Nanobody substitutions against an archaeal CDC48 N-terminal subdomain protein

Target sequence: MFDPISFIVGLPIKESKEKRSITLDSYAMTLLGVKEGDVVYATKGERFGILYSPEIELRVIGALPQDKGKKIVRLTSDVEEFRPGDTILVYTKS

Starting nanobody: QVQLQESGGGLVQAGGSLRLSCAKSGRIFKVLIMGWFRQAPGKEREFVAAIWWDLDDTNYADSVKGRFTILRDKGMNTAYLQMNSLEPEDTAVYYCAALLWDRSLRPFIAFWGQGTQVTVSS

Predicted starting complex, target first:
């Protein structure tokens, strides 16, 4: 099991055929032990009892070139649980 | 074994300042987030401030924005709450909390300190 990583949510992906997906660069994928197409989980952890929920499941896609090396992730527009500017924990369960 | 040790509470005049500290001991669990809650007599425990350990990103309750600042020192595994422009309504027991991670837990656990009293007199 790999360590959770914190990210800042950026603006949604402008155009995407993907659903319920999160961008990760290759470094983040290595740290989480995942590849494109794998599943990760995300939650907001700000308020120690409330922020464990909702935990949502997301599919990994590659980061935009401008985001590489940054602590920013982008979500497909169908992900409404988080907003740009939110800080989230991303992790695996396998 | 994880322990959270709070310090810095006390009695202060309205308009004054205090700095709370919360030191985490032990190396078994990874700190993800640290923060403070407070509980005044007859009221529910309420969120005050939190800091994301890796990102140095912060969040504050509306009632303390502009007056309180949360800070961290990763080398000392310590979070601080700088409280300025204190008001009588800030009187409460302040509890340090940490969101920790360990492979044997579902994936996160909240750990709480014993609390430290802050009293603001007029």
């Amino acid at each position: 099991m790999f360590d959770p990583i914190s990210f800042i949510v950026g603006l949604p992906i402008k155009e995407s055929k993907e659903k319920r997906s999160i961008t990760l660069d290759s470094y983040a994928m290595t740290l989480l032990g995942v590849k494109e197409g794998d599943v990760v989980y995300a939650t907001k952890g700000e308020r120690f009892g409330i922020l464990y929920s909702p935990e949502i499941e997301l599919r990994v896609i590659g980061a935009l070139p401008q985001d590489k090396g940054k602590k920013i992730v982008r979500l497909t527009s169908d992900v409404e649980e988080f907003r740009p500017g939110d800080t989230i924990l991303v992790y695996t369960k396998s | 074994q994880v322990q959270l040790q709070e310090s810095g509470g006390g009695l202060v005049q309205a308009g004054g300042s205090l700095r709370l500290s919360c030191a985490k001991s032990g190396r078994i669990f990874k700190v993800l987030i640290m923060g403070w809650f407070r509980q005044a007599p007859g009221k529910e425990r309420e969120f005050v401030a939190a800091i994301w350990w890796d990102l140095d990103d912060t969040n504050y309750a509306d009632s303390v924005k502009g007056r309180f600042t949360i800070l961290r020192d990763k080398g000392m595994n310590t979070a601080y709450l700088q409280m300025n422009s204190l008001e009588p309504e800030d009187t409460a027991v302040y509890y340090c909390a940490a969101l920790l991670w360990d492979r044997s837990l579902r994936p996160f656990i909240a750990f709480w300190g014993q609390g430290t009293q802050v009293t603001v007199s007029s």

The target was a CDC48 N-terminal subdomain domain-containing protein from the TACK group. The site took in its N-terminal stretch (M1 to F7), the loop from G45 to F48, and the strand from T87 to Y91. The nanobody met it with all three CDRs, plus framework residues F37 and W112.

Numbering is sequential along each chain, with no antibody scheme. Residues belong to the binder unless marked as the target's, and each candidate was built on and compared with the best design so far. All structures and outcomes here are computed predictions, untested in the lab.

The first candidate, K30R+I33T+L99M, made the modelled interface deteriorate sharply and could not be placed reliably. K30 had formed a salt bridge with target D3, while I33 in CDR1 and L99 in CDR3 had flanked target G45 and F48. Arginine keeps the charge, so disturbing the greasy pair seems the likelier cause.

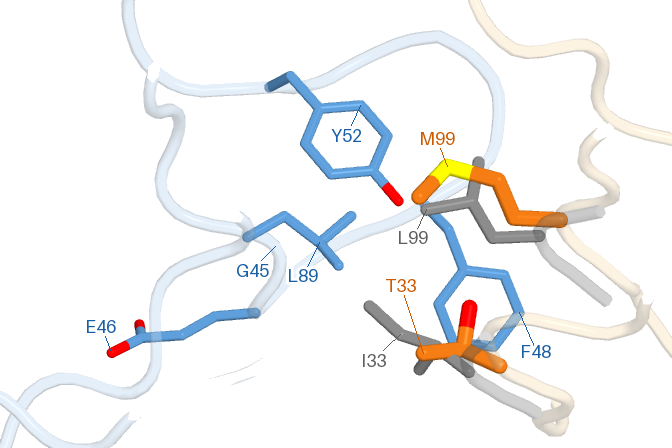
L99M and I33T near target G45, F48 and Y52, with old side chains gray, new ones orange and target residues blue. The close-ups each come from a single predicted structure, whose polar contacts are dashed; the text goes by what most predictions agree on, which may be fewer bonds.

With D57V+F108H, the modelled interface deteriorated badly, again leaving the binding mode uncertain. Valine cannot make the hydrogen bond from D57 in CDR2 to target T87, and histidine is a polar replacement for a CDR3 ring that lay against target P4, L89 and Y91. Either could have been responsible.

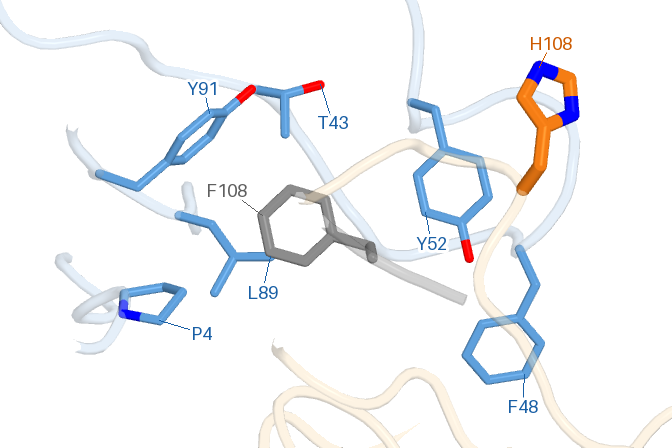
F108H, overlaid on the earlier pose, near target P4, L89 and Y91.

L32G+A50G brought a large deterioration and no dependable model of the complex. L32 had touched target P4 and L89, whereas A50 had no lasting contact. Glycines remove side chains and loosen the backbone, which may have unsettled CDR1 and the base of CDR2.

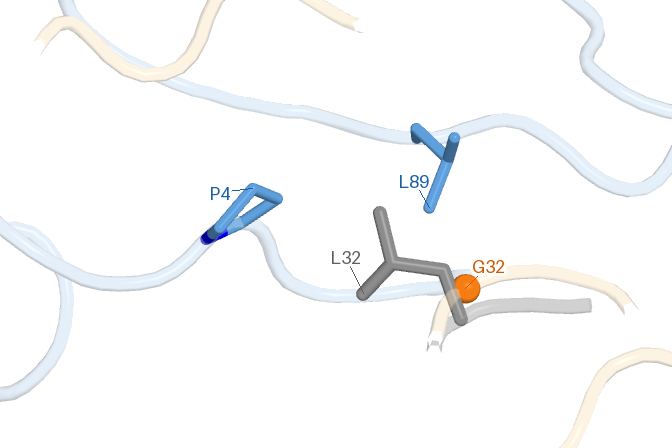
L32G, overlaid on the earlier pose, beside target P4 and L89.

For I33L+L55H+N59D, the modelled interface deteriorated and the placement was uncertain. Besides reshaping I33, this put a polar ring where L55 had met target S6, F7 and K71. It also turned N59, hydrogen-bonded to target E46, into an acid that would probably repel its partner.

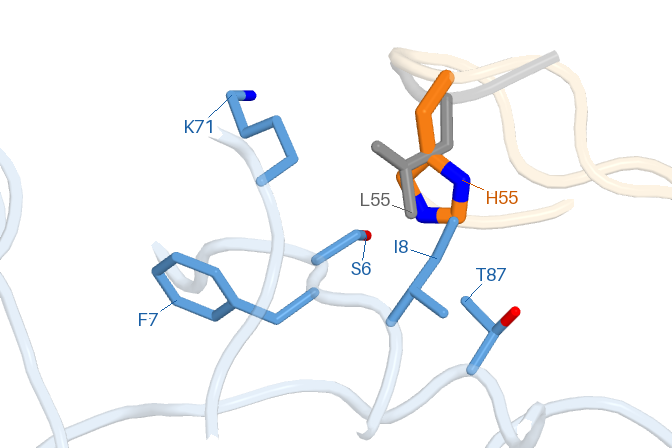
L55H, overlaid on the earlier pose, near target S6, F7 and K71.

A97S+I109Y, both in CDR3, also made the modelled interface deteriorate, with no trustworthy pose. A97 had rested against target F48, and I109 had no regular partner. A hydroxyl beside that ring or extra bulk in the loop could have been at fault.

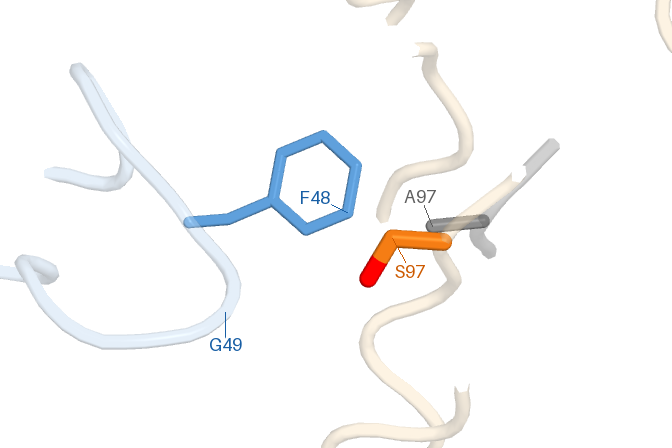
A97S beside target F48 and G49.

Next came L55I+D57L, and the modelled interface deteriorated severely, without a settled pose. The change at 55 was conservative, but leucine at 57, like valine earlier, could not hydrogen-bond to target T87. That made position 57 a suspect.

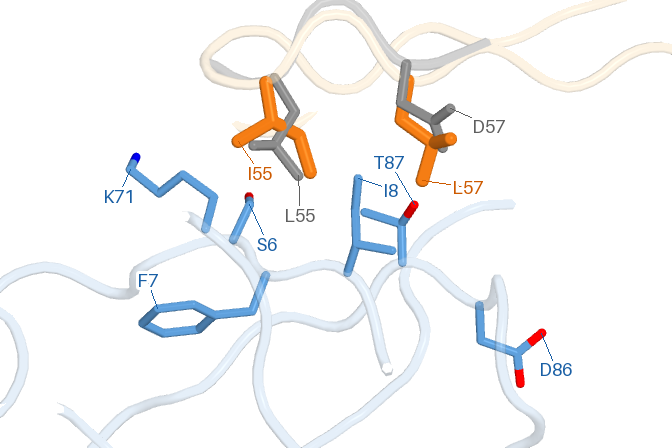
L55I and D57L, overlaid on the earlier pose, near target S6, K71 and T87.

I33Y+L99F caused a steep deterioration, and the complex could not be modelled with confidence. Both aliphatic side chains around target G45 and F48 became aromatic, plausibly crowding a surface that was already well covered.

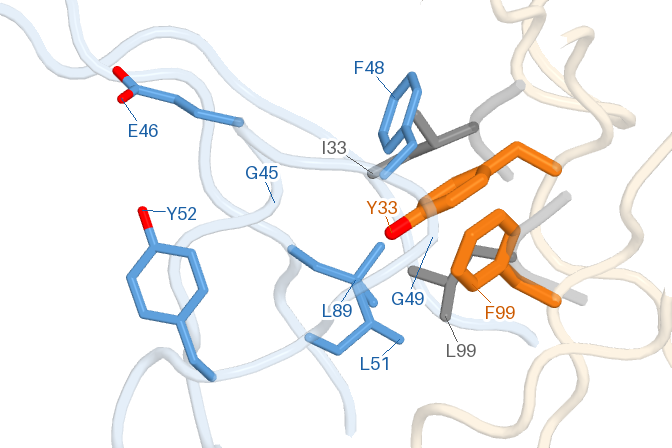
L99F and I33Y around target G45, F48 and Y52.

Under L55F+L99T+I109R, the modelled interface deteriorated and its geometry was unresolved. Threonine offers less nonpolar surface than L99 had presented to target G45, F48 and Y52. With a larger ring at 55 and a new charge at 109 as well, the cause could not be singled out.

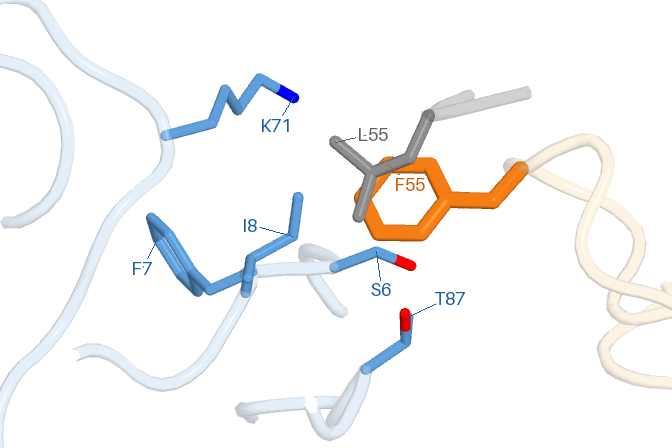
L55F near target S6, F7 and K71.

W52Y+L55I+A110T improved the modelled interface and became the best design so far. W52 had lain across target S6 and T87 to L89. The tyrosine stayed against target T87 and L89 and added hydrogen bonds to the target's E46 side chain and G45, E46 and T87 backbone. I55 kept target S6 and K71, T110 kept target F48, and R103 gained a salt bridge to target D3. The tyrosine's polar anchoring is the most appealing explanation, though it was never tried alone.

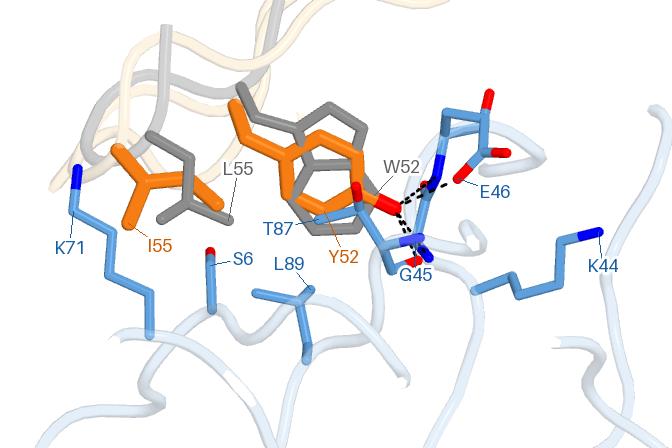
W52Y and L55I among target S6, G45, E46, K71, T87 and L89.

With A50G+D54N, the modelled interface deteriorated heavily and no reliable pose emerged. D54 in CDR2 had been hydrogen-bonded to the side chain and backbone of target S6, where an amide may be a poorer acceptor. However, A50, which only grazed target E46, had now become glycine in two poor candidates.

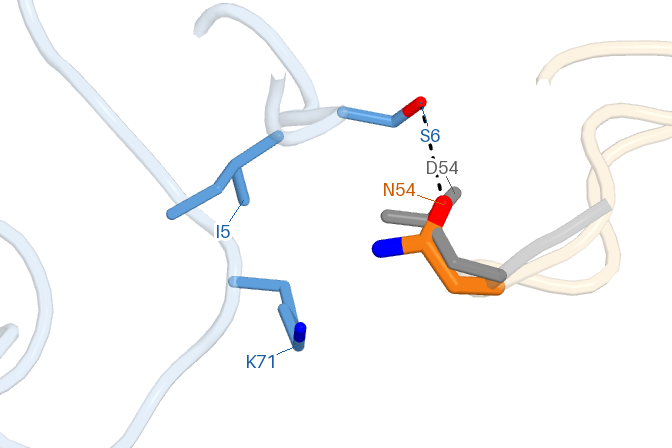
D54N near target I5, S6 and K71.

I33L+A97T left the modelled interface essentially unchanged and was not kept. L33 retained target G45, F48 and L89 and reached target E46, while T97 still touched target F48. This suggests that I33L was not the main problem earlier, and that position 97 can accept a hydroxyl.

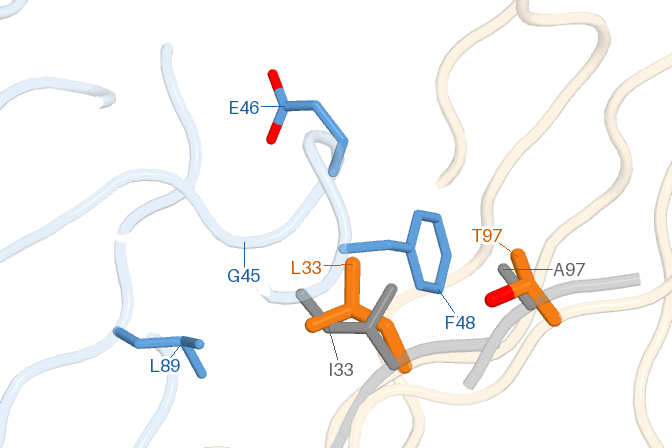
I33L and A97T near target G45, E46, F48 and L89.

V31I+P107R improved the modelled interface greatly and was carried forward. Neither position made persistent contact before or after. Elsewhere, R106 gained a hydrogen bond to the backbone of target F2, R103 settled against target D3, and Y52 reached target S6. Replacing the proline may have let CDR3 rearrange, but the contacts do not establish that.

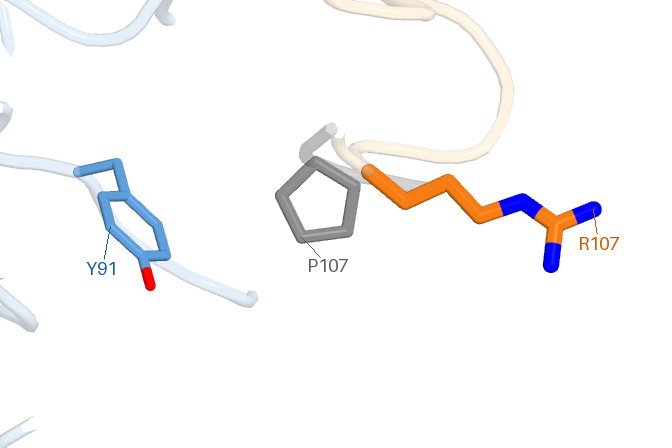
P107R with target Y91.

A97V+R106S made little difference to the modelled interface and was set aside. V97 stayed against target F48. Serine lost the hydrogen bonds that R106 had made to target F2 and T92, only brushing target T92 and S94. Those bonds were perhaps dispensable, or offset by new contacts such as W101 with target Y91.

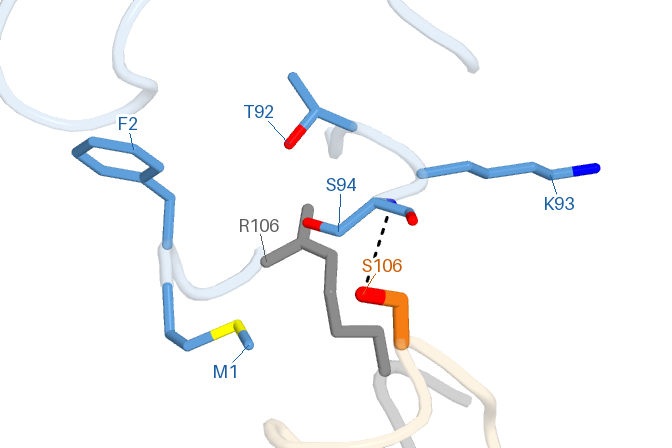
R106S near target F2, T92 and S94.

After L32A+D56G, the modelled interface improved, giving a new best design so far. A32 kept target L89 but gave up target P4, and position 56 stayed clear of the target. In CDR3, W101, R103 and R106 picked up target Y91, M1 and K93 respectively, while contact with target D3 thinned. A smaller residue at 32 may have let the loops reseat, or glycine may have eased the CDR2 turn.

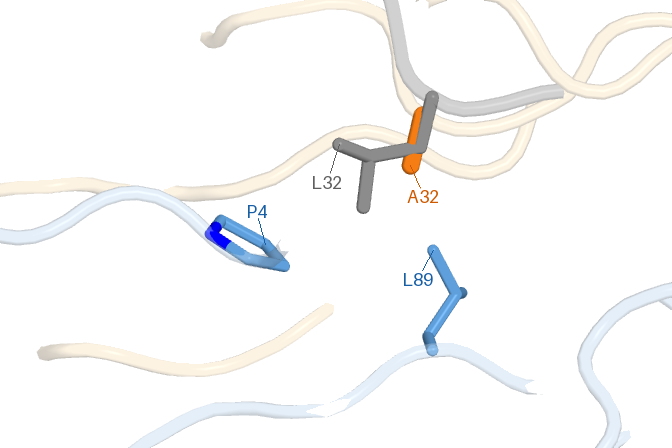
L32A beside target P4 and L89.

K30A+S104R left the modelled interface about level and was not adopted. Alanine lost the salt bridge to target D3, and position 104 stayed out of contact. W101 and R103 moved against that target aspartate, possibly compensating.

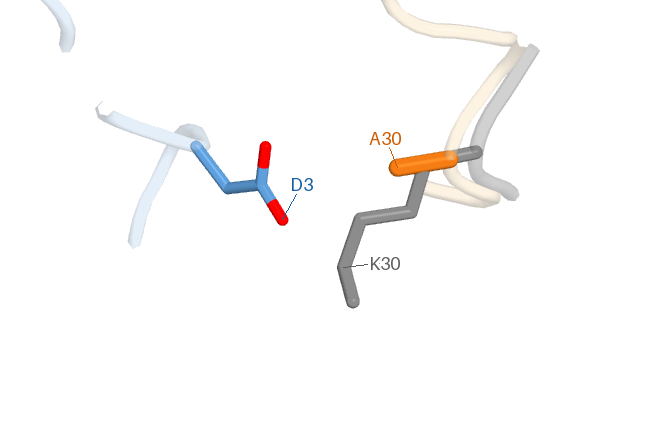
K30A beside target D3.

I28G+S104R had no appreciable effect on the modelled interface and was dropped. Neither the CDR1 nor the CDR3 position engaged the target in either form, which fits that result.

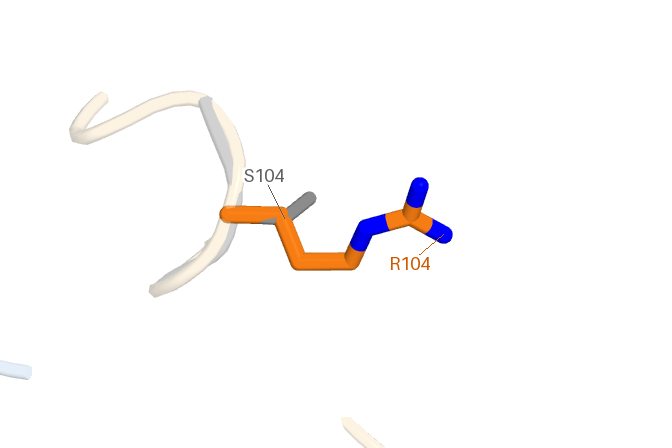
S104R, with no target residue close enough to be drawn.

With L105T+I109E, the modelled interface held steady, and the best design so far stood. Both CDR3 positions remained off the target. The hydrogen bond from N59 to target E46 disappeared at no evident cost.

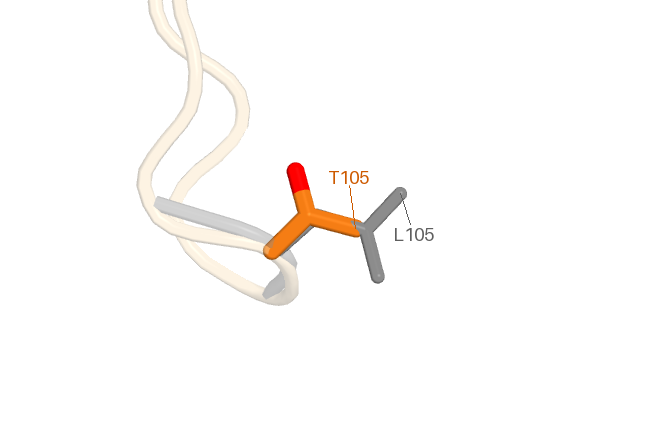
L105T, with no target residue near enough to be shown.

D54H+A98F+W101Y made the modelled interface deteriorate sharply. H54 lost the hydrogen bonds to target S6, F98 lost the alanine's faint contact with target F48, and Y101 kept target P4 but not Y91. Blame cannot be divided, although both replacements tried for D54 came with large losses.

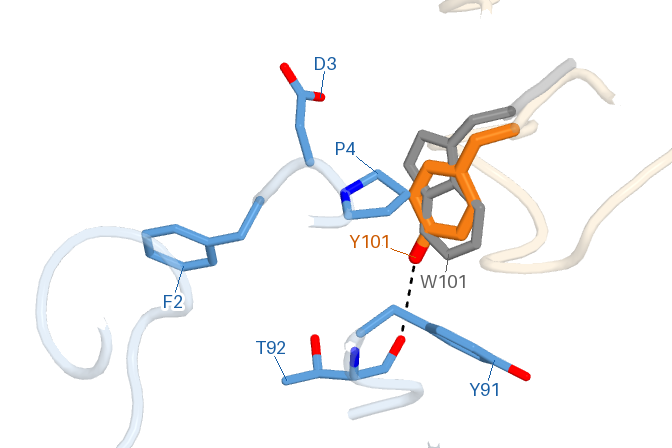
W101Y near target P4 and Y91.

The best design overall carried W52Y+L55I+A110T, V31I+P107R and L32A+D56G. Its modelled interface was confidently predicted and greatly improved over the start.

Final nanobody: QVQLQESGGGLVQAGGSLRLSCAKSGRIFKIAIMGWFRQAPGKEREFVAAIYWDIGDTNYADSVKGRFTILRDKGMNTAYLQMNSLEPEDTAVYYCAALLWDRSLRRFITFWGQGTQVTVSS

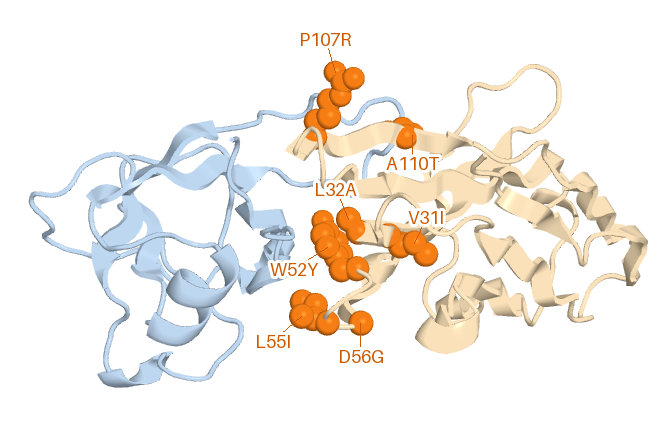
The final complex, with the target pale blue, the binder pale orange and side chains differing from the start as orange spheres.

The predictions favor a nonpolar cradle for target F48, built from I33, F37, A50, L99 and small residues at 97 and 110. Leucine also served at 33, as did threonine or valine at 97. They favor aromatic W101 and F108 over target P4 and Y91, with alanine sufficient at 32 beside target L89. In CDR2, they favor tyrosine at 52 hydrogen-bonding to target E46 and T87, an aliphatic residue at 55, and aspartates at 54 and 57 for target S6 and T87. K30 and R103 complement target D3, though K30 appeared dispensable. I31 and R107 are worth keeping together despite their lack of direct contact.

Since every substitution came with others, the warnings are tentative. The predictions argue against glycine at 50, replacing either of those aspartates, aromatics at 33 and 99, an acid at 59 facing target E46, and swapping out W101 or F108.